Scientist: The target is a DUF3293 domain-containing protein from Acetobacter.

Target sequence: MGRVRVLSPALFRAYCLTAYRAGALDVRVGRRARNVTERGDIVFLSACNPGGRRYPDRWNGRMMERLSEQLRRYDYIAGEGRLGRWAESLVAARMPLAKSLCLARLFRQNGVVLVRRDQIARLILLR

Starting nanobody, numbered sequentially: QVQLQESGGGLVQAGGSLRLSCAASGRTSSINDMGWFRQAPGKEREFVAAIDLNGGNTYDADSVKGRFAISRDNAKNTVYLQMNSLKPEDTAVYYCAAQKEPYWMFPDFLFDYWGQGTQVTVSS

Every structure and every effect on binding here is computed, not measured.

Scientist: What does P107L do in the nanobody's CDR3?

Colleague: It is predicted to stabilize the complex. Pro107 rests against the target's Trp86, while leucine also reaches Leu83, plausibly covering more of this hydrophobic strand surface. The binder's Asp62 gains a salt bridge to target Arg85 as well. This design becomes the parent, the one we build on.

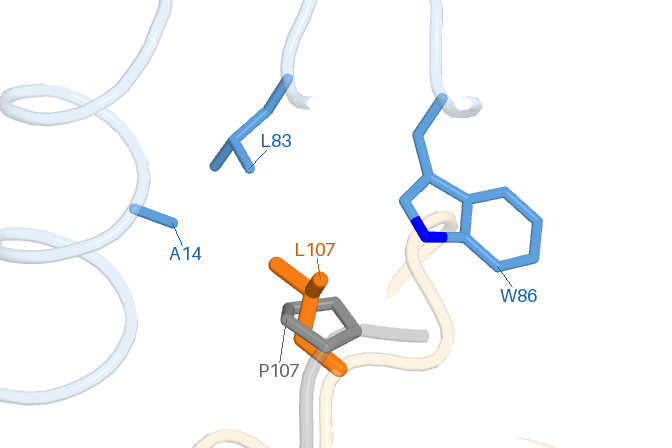
P107L near target Ala14, Leu83 and Trp86, with the old side chain gray, the new one orange and target residues blue. Here and below, any dashes link polar atoms that lie close in one sampled model; the text goes by what most predictions agree on, which may be fewer bonds.

Scientist: And Y59W+D108P on top of that?

Colleague: Predicted binding is stronger, so both mutations carry forward. In CDR2, Trp59 gives up tyrosine's hydrogen bond to target Arg54 but still lies against it, and a broad ring may suit that flat, charged group. CDR3 position 108 has no lasting contact either way, and Asp62's salt bridge disappears. The credit can't be divided between the mutations.

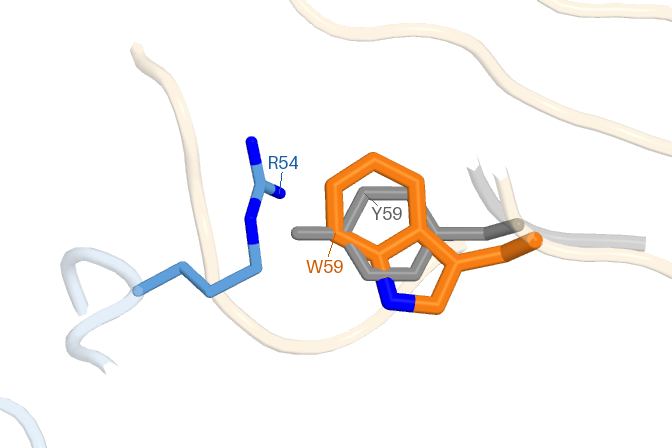
Y59W beside target Arg54.

Scientist: How about K100T in CDR3?

Colleague: It comes out ahead in the prediction and joins the parent. Neither side chain steadily touches the target, but the binder's Asp52 gains a salt bridge to target Arg54, and its Pro102 settles against Arg53. Removing a positive charge may ease the approach to these arginines, or the loop may simply sit differently.

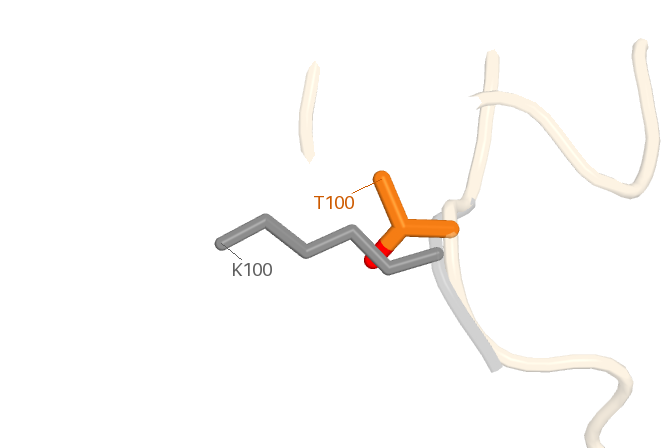
K100T, with no target residue close enough to draw.

Scientist: What happens with L110F?

Colleague: It is predicted to be deleterious, and the parent keeps leucine. CDR3's Leu110 touches Ala10 on the target helix, and phenylalanine adds Leu11 and Ala14. However, the binder's Phe106 loses contact with target Arg54, so the extra bulk may disturb the loop elsewhere.

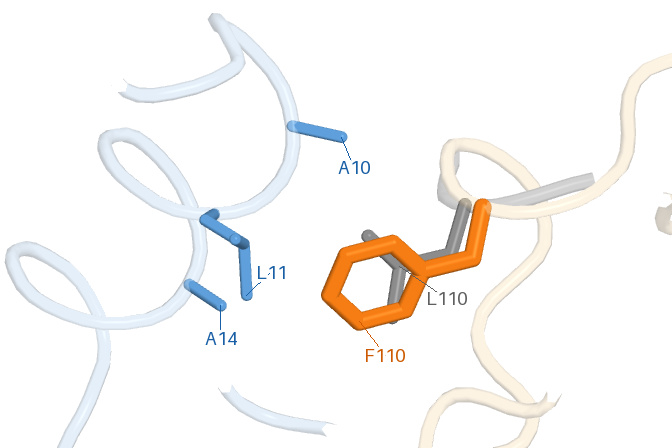
L110F with target Ala10, Leu11 and Ala14.

Scientist: What about P102R+F109V, both in CDR3?

Colleague: Predicted binding is weaker, so neither is kept. Arg102 retains the backbone hydrogen bond to target Arg54, but leaves Arg53 and brings a like charge close to Arg54. Where Phe109 spans the target's Ala10, Arg13, Ala14 and Leu17, valine reaches only Ala10. Repulsion or lost packing could each outweigh binder Leu110's new contact with Leu11.

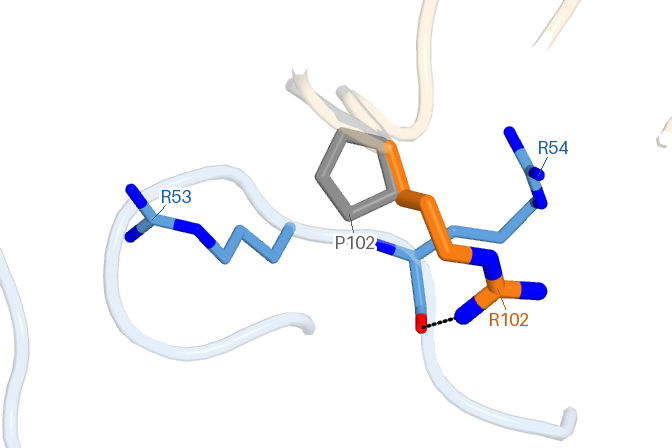
P102R near target Arg53 and Arg54.

Scientist: And P102Q+W104M?

Colleague: The pair is predicted to destabilize the complex severely, and no reliable binding arrangement emerges. The parent's Trp104 nestles among target Asn49, Gly52, Arg54, Trp86, Ala87 and Glu88, while Pro102 lies against Arg53. Losing the large ring or proline's rigidity could be responsible, but this step can't separate them.

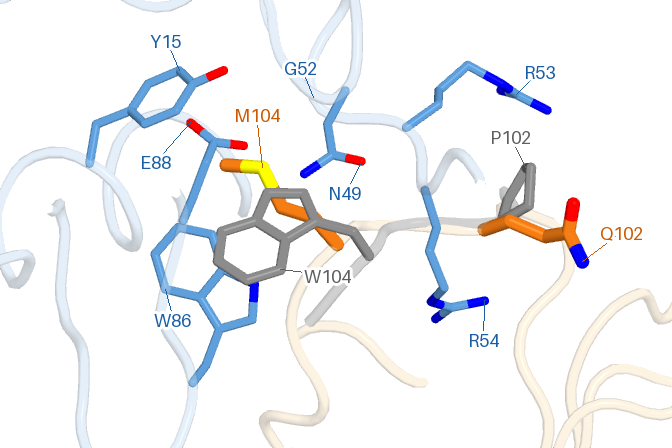
P102Q+W104M near target Asn49, Gly52, Arg53, Arg54, Trp86 and Glu88.

Scientist: How does F106Y+L110I fare?

Colleague: It falls far behind in the prediction, with the nanobody's placement left uncertain. In the parent, CDR3's Phe106 contacts target Arg54 and Trp86, and Leu110 meets Ala10. An added hydroxyl or branching nearer the backbone might spoil that fit, though there are no dependable new contacts to check.

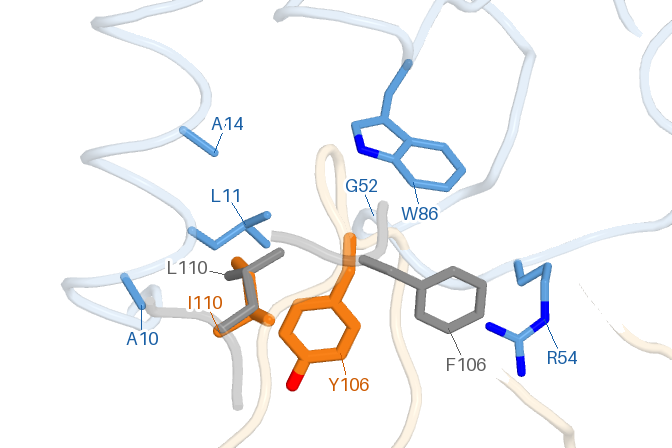
F106Y+L110I laid onto the parent's pose, near target Ala10, Leu11, Arg54 and Trp86.

Scientist: What does Y103H do in CDR3?

Colleague: Predicted binding is much weaker. Histidine still touches target Leu11, but its backbone bonds to Gly52 instead of Arg54. The salt bridges from binder Asp33 and Asp52 to target Arg54 vanish, as does Glu101's to Arg53. Binder Asn32 and Asp52 now engage Arg53, and Trp104 bonds to target Glu88, apparently without compensating. Tyrosine may hold the loop in register.

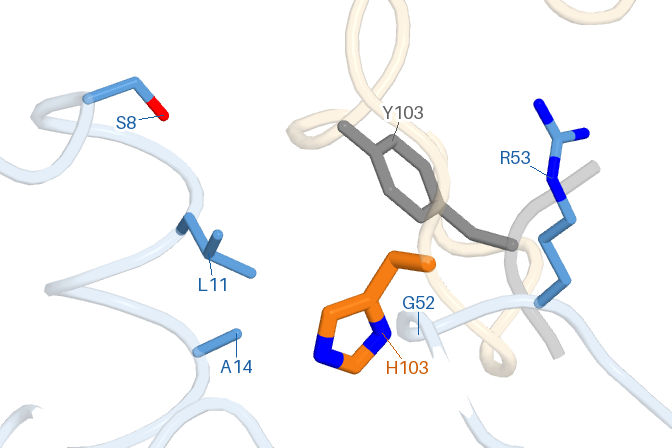
Y103H with target Ser8, Leu11, Gly52 and Arg53.

Scientist: And F106Y alone?

Colleague: It is predicted to be deleterious, though less so than with L110I. Tyrosine still contacts target Arg54 and Trp86, but the nanobody shifts, perhaps to accommodate the hydroxyl. The parent's salt bridges to Arg53 and Arg54 break. Instead, binder Asn32 and Asp33 engage Arg53, and Asn57 touches target Pro56.

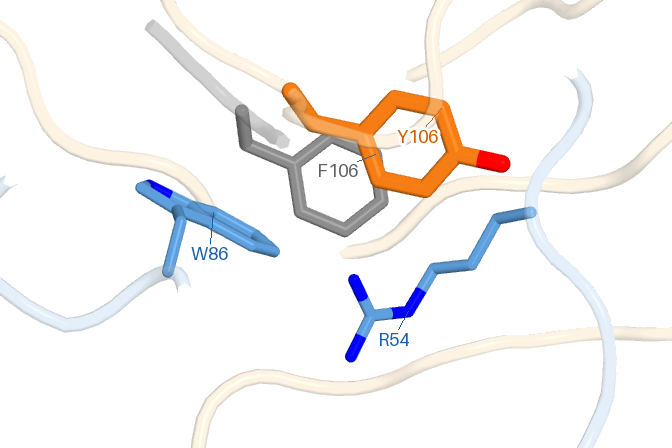
F106Y beside target Arg54 and Trp86.

Scientist: What about W104M by itself?

Colleague: It is predicted to destabilize the complex greatly, leaving no trustworthy arrangement. This mutation therefore suffices for a loss like the one seen alongside P102Q. Tryptophan fits between the target's loop and strand, with its backbone bonded to Gly52, and a slim, flexible methionine probably can't fill that space.

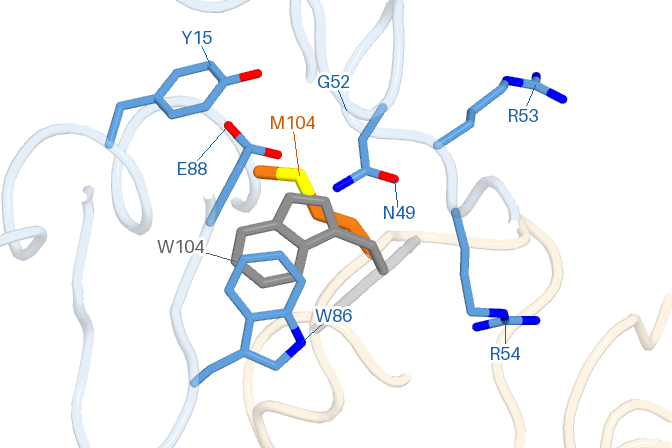
W104M among target Tyr15, Asn49, Gly52, Arg54, Trp86 and Glu88.

Scientist: How does N32T+W59L turn out?

Colleague: It comes out far behind in the prediction. CDR1 position 32 has no steady contact before or after, while Leu59 loses tryptophan's contact with target Arg54. The nanobody moves, and its salt bridges to Arg53 and Arg54 go. Losing the ring is a plausible cause, but Thr32 could also alter CDR1.

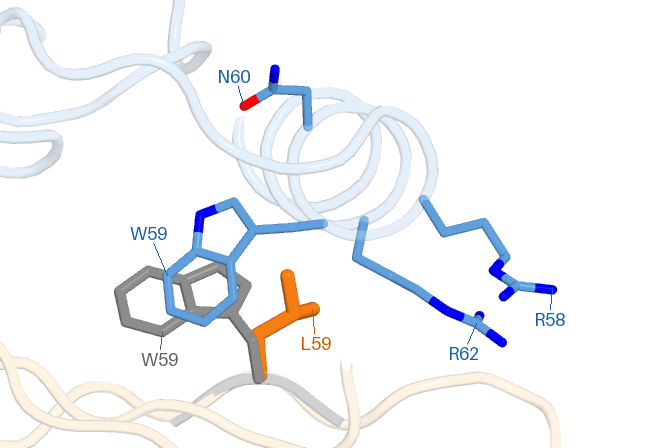
W59L with the parent laid onto the new pose, near the target's Arg58, Trp59, Asn60 and Arg62.

Scientist: And F106L?

Colleague: Predicted binding is far weaker, and no convincing placement is found. Leucine remains hydrophobic but lacks the flat face that Phe106 offers target Arg54 and Trp86. Since tyrosine is less costly, the aromatic ring itself seems to matter.

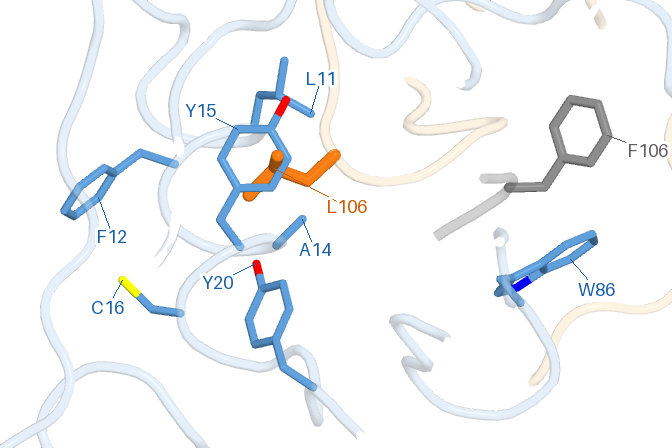
F106L laid onto the parent's pose, near target Leu11, Ala14, Tyr15 and Trp86.

Scientist: What comes of F106V+L107T?

Colleague: Together they are predicted to be highly deleterious, and the arrangement is unresolved. Valine removes the ring beside target Arg54 and Trp86, while threonine puts a shorter, polar group where Leu107 covers Leu83 and Trp86. Either could undermine packing on the strand.

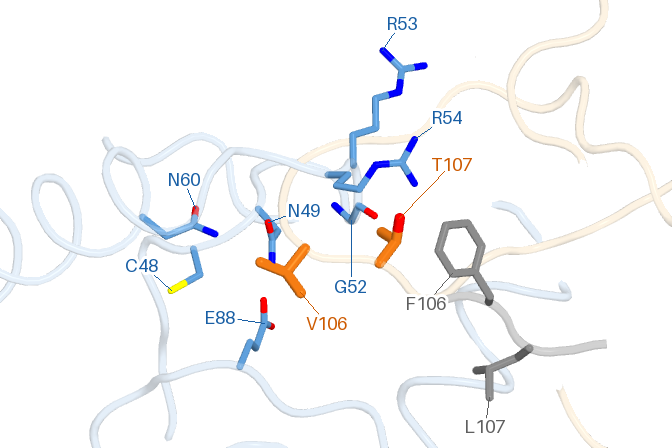
F106V+L107T laid onto the parent's pose, near target Asn49, Gly52, Arg53, Arg54 and Glu88.

Scientist: What is the effect of Y103T?

Colleague: The prediction puts it far behind. Threonine loses target Leu11, and its backbone switches from Arg54 to Gly52. As with histidine, the parent's salt bridges break and binder Asn32 and Asp52 turn to Arg53; Trp59 also meets target Tyr55. Histidine keeps Leu11 and suffers too, so tyrosine's size and shape seem important beyond that contact.

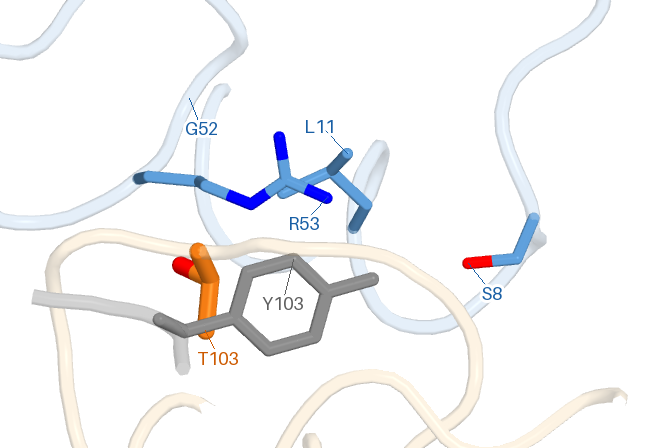
Y103T with target Ser8, Leu11, Gly52 and Arg53.

Scientist: And E101D in CDR3?

Colleague: It is predicted to destabilize the complex sharply, with no dependable placement. The parent's Glu101 forms a salt bridge with target Arg53. Aspartate has the same charge but is one carbon shorter, so reach may be essential.

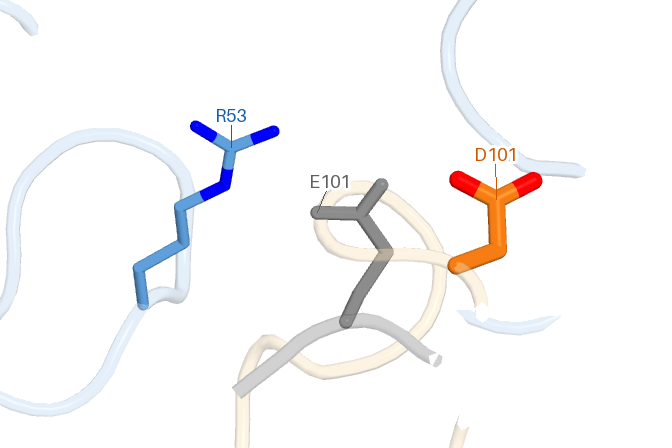
E101D laid onto the parent's pose, beside target Arg53.

Scientist: How about P102R+L107F?

Colleague: Predicted binding is much weaker, and the geometry is uncertain. Arginine again replaces the proline next to target Arg53 and Arg54, while phenylalanine may crowd leucine's place on Leu83 and Trp86. P102R+F109V retains a defined interface, which hints that Phe107 adds to the loss, although neither mutation is isolated.

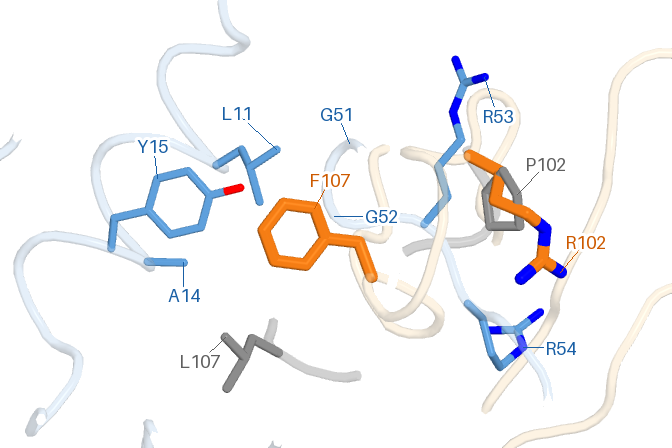
P102R+L107F laid onto the parent's pose, near target Leu11, Tyr15, Arg53 and Arg54.

Scientist: What does F106R give?

Colleague: It is predicted to be strongly deleterious, without a credible binding arrangement. It removes the ring that meets target Trp86 and would put a positive charge beside Arg54. Leucine also costs heavily here, so ring loss may be enough even without repulsion.

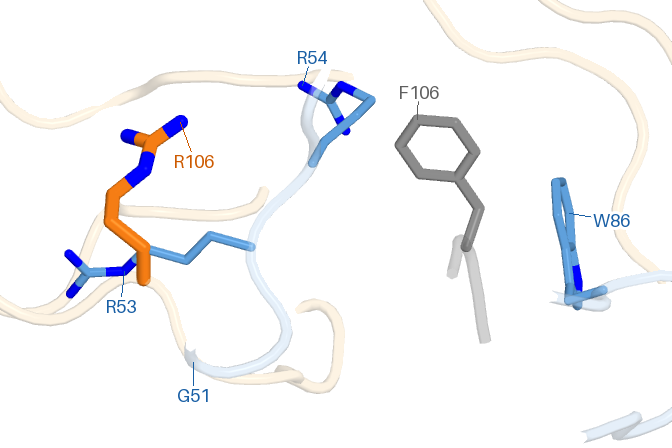
F106R laid onto the parent's pose, near target Arg53, Arg54 and Trp86.

Scientist: And D33E in CDR1?

Colleague: It lands far behind in the prediction, with no reliable placement. The parent's Asp33 pairs with target Arg54, which is closely surrounded by other binder residues. Glutamate preserves the charge, but its extra length may misplace the carboxylate.

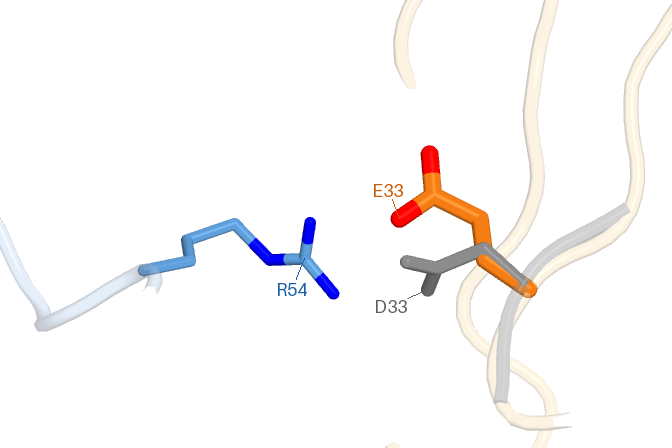
D33E laid onto the parent's pose, beside target Arg54.

Scientist: Which design is best overall?

Colleague: The parent carrying Y59W+K100T+P107L+D108P. Its predicted binding is far stronger than the starting nanobody's, and its interface is modelled with confidence.

Final sequence: QVQLQESGGGLVQAGGSLRLSCAASGRTSSINDMGWFRQAPGKEREFVAAIDLNGGNTWDADSVKGRFAISRDNAKNTVYLQMNSLKPEDTAVYYCAAQTEPYWMFLPFLFDYWGQGTQVTVSS

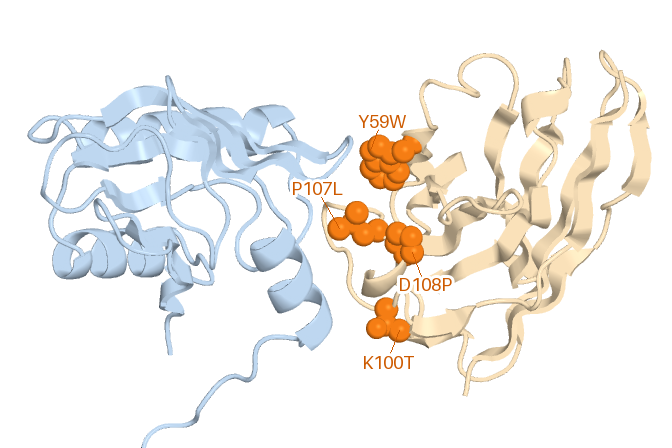
The whole final complex, with the target pale blue, the binder pale orange and side chains that differ from the start as orange spheres.

Scientist: So what does this target want from a binder?

Colleague: The predictions favor acids of the right length facing its loop arginines: binder Asp33 and Asp52 for Arg54, and Glu101 for Arg53. Binder Trp59 and Pro102 flank those arginines, and uncharged threonine does better than lysine at position 100.

They also favor an aromatic CDR3 core, with Tyr103 against target Leu11, Trp104 between loop and strand, and Phe106 against Arg54 and Trp86. Binder Leu107 covers target Leu83 and Trp86, supported on Trp86 by Met105 and framework Phe47. Phe109 and Leu110 lie along the target helix. The support for Trp59, Pro102, Pro108 and Phe109 comes only from paired mutations.

The predictions argue against shrinking the core rings, adding a hydroxyl at binder position 106 or bulk at 110, changing the length of Asp33 or Glu101, and placing positive charge near the target's arginines.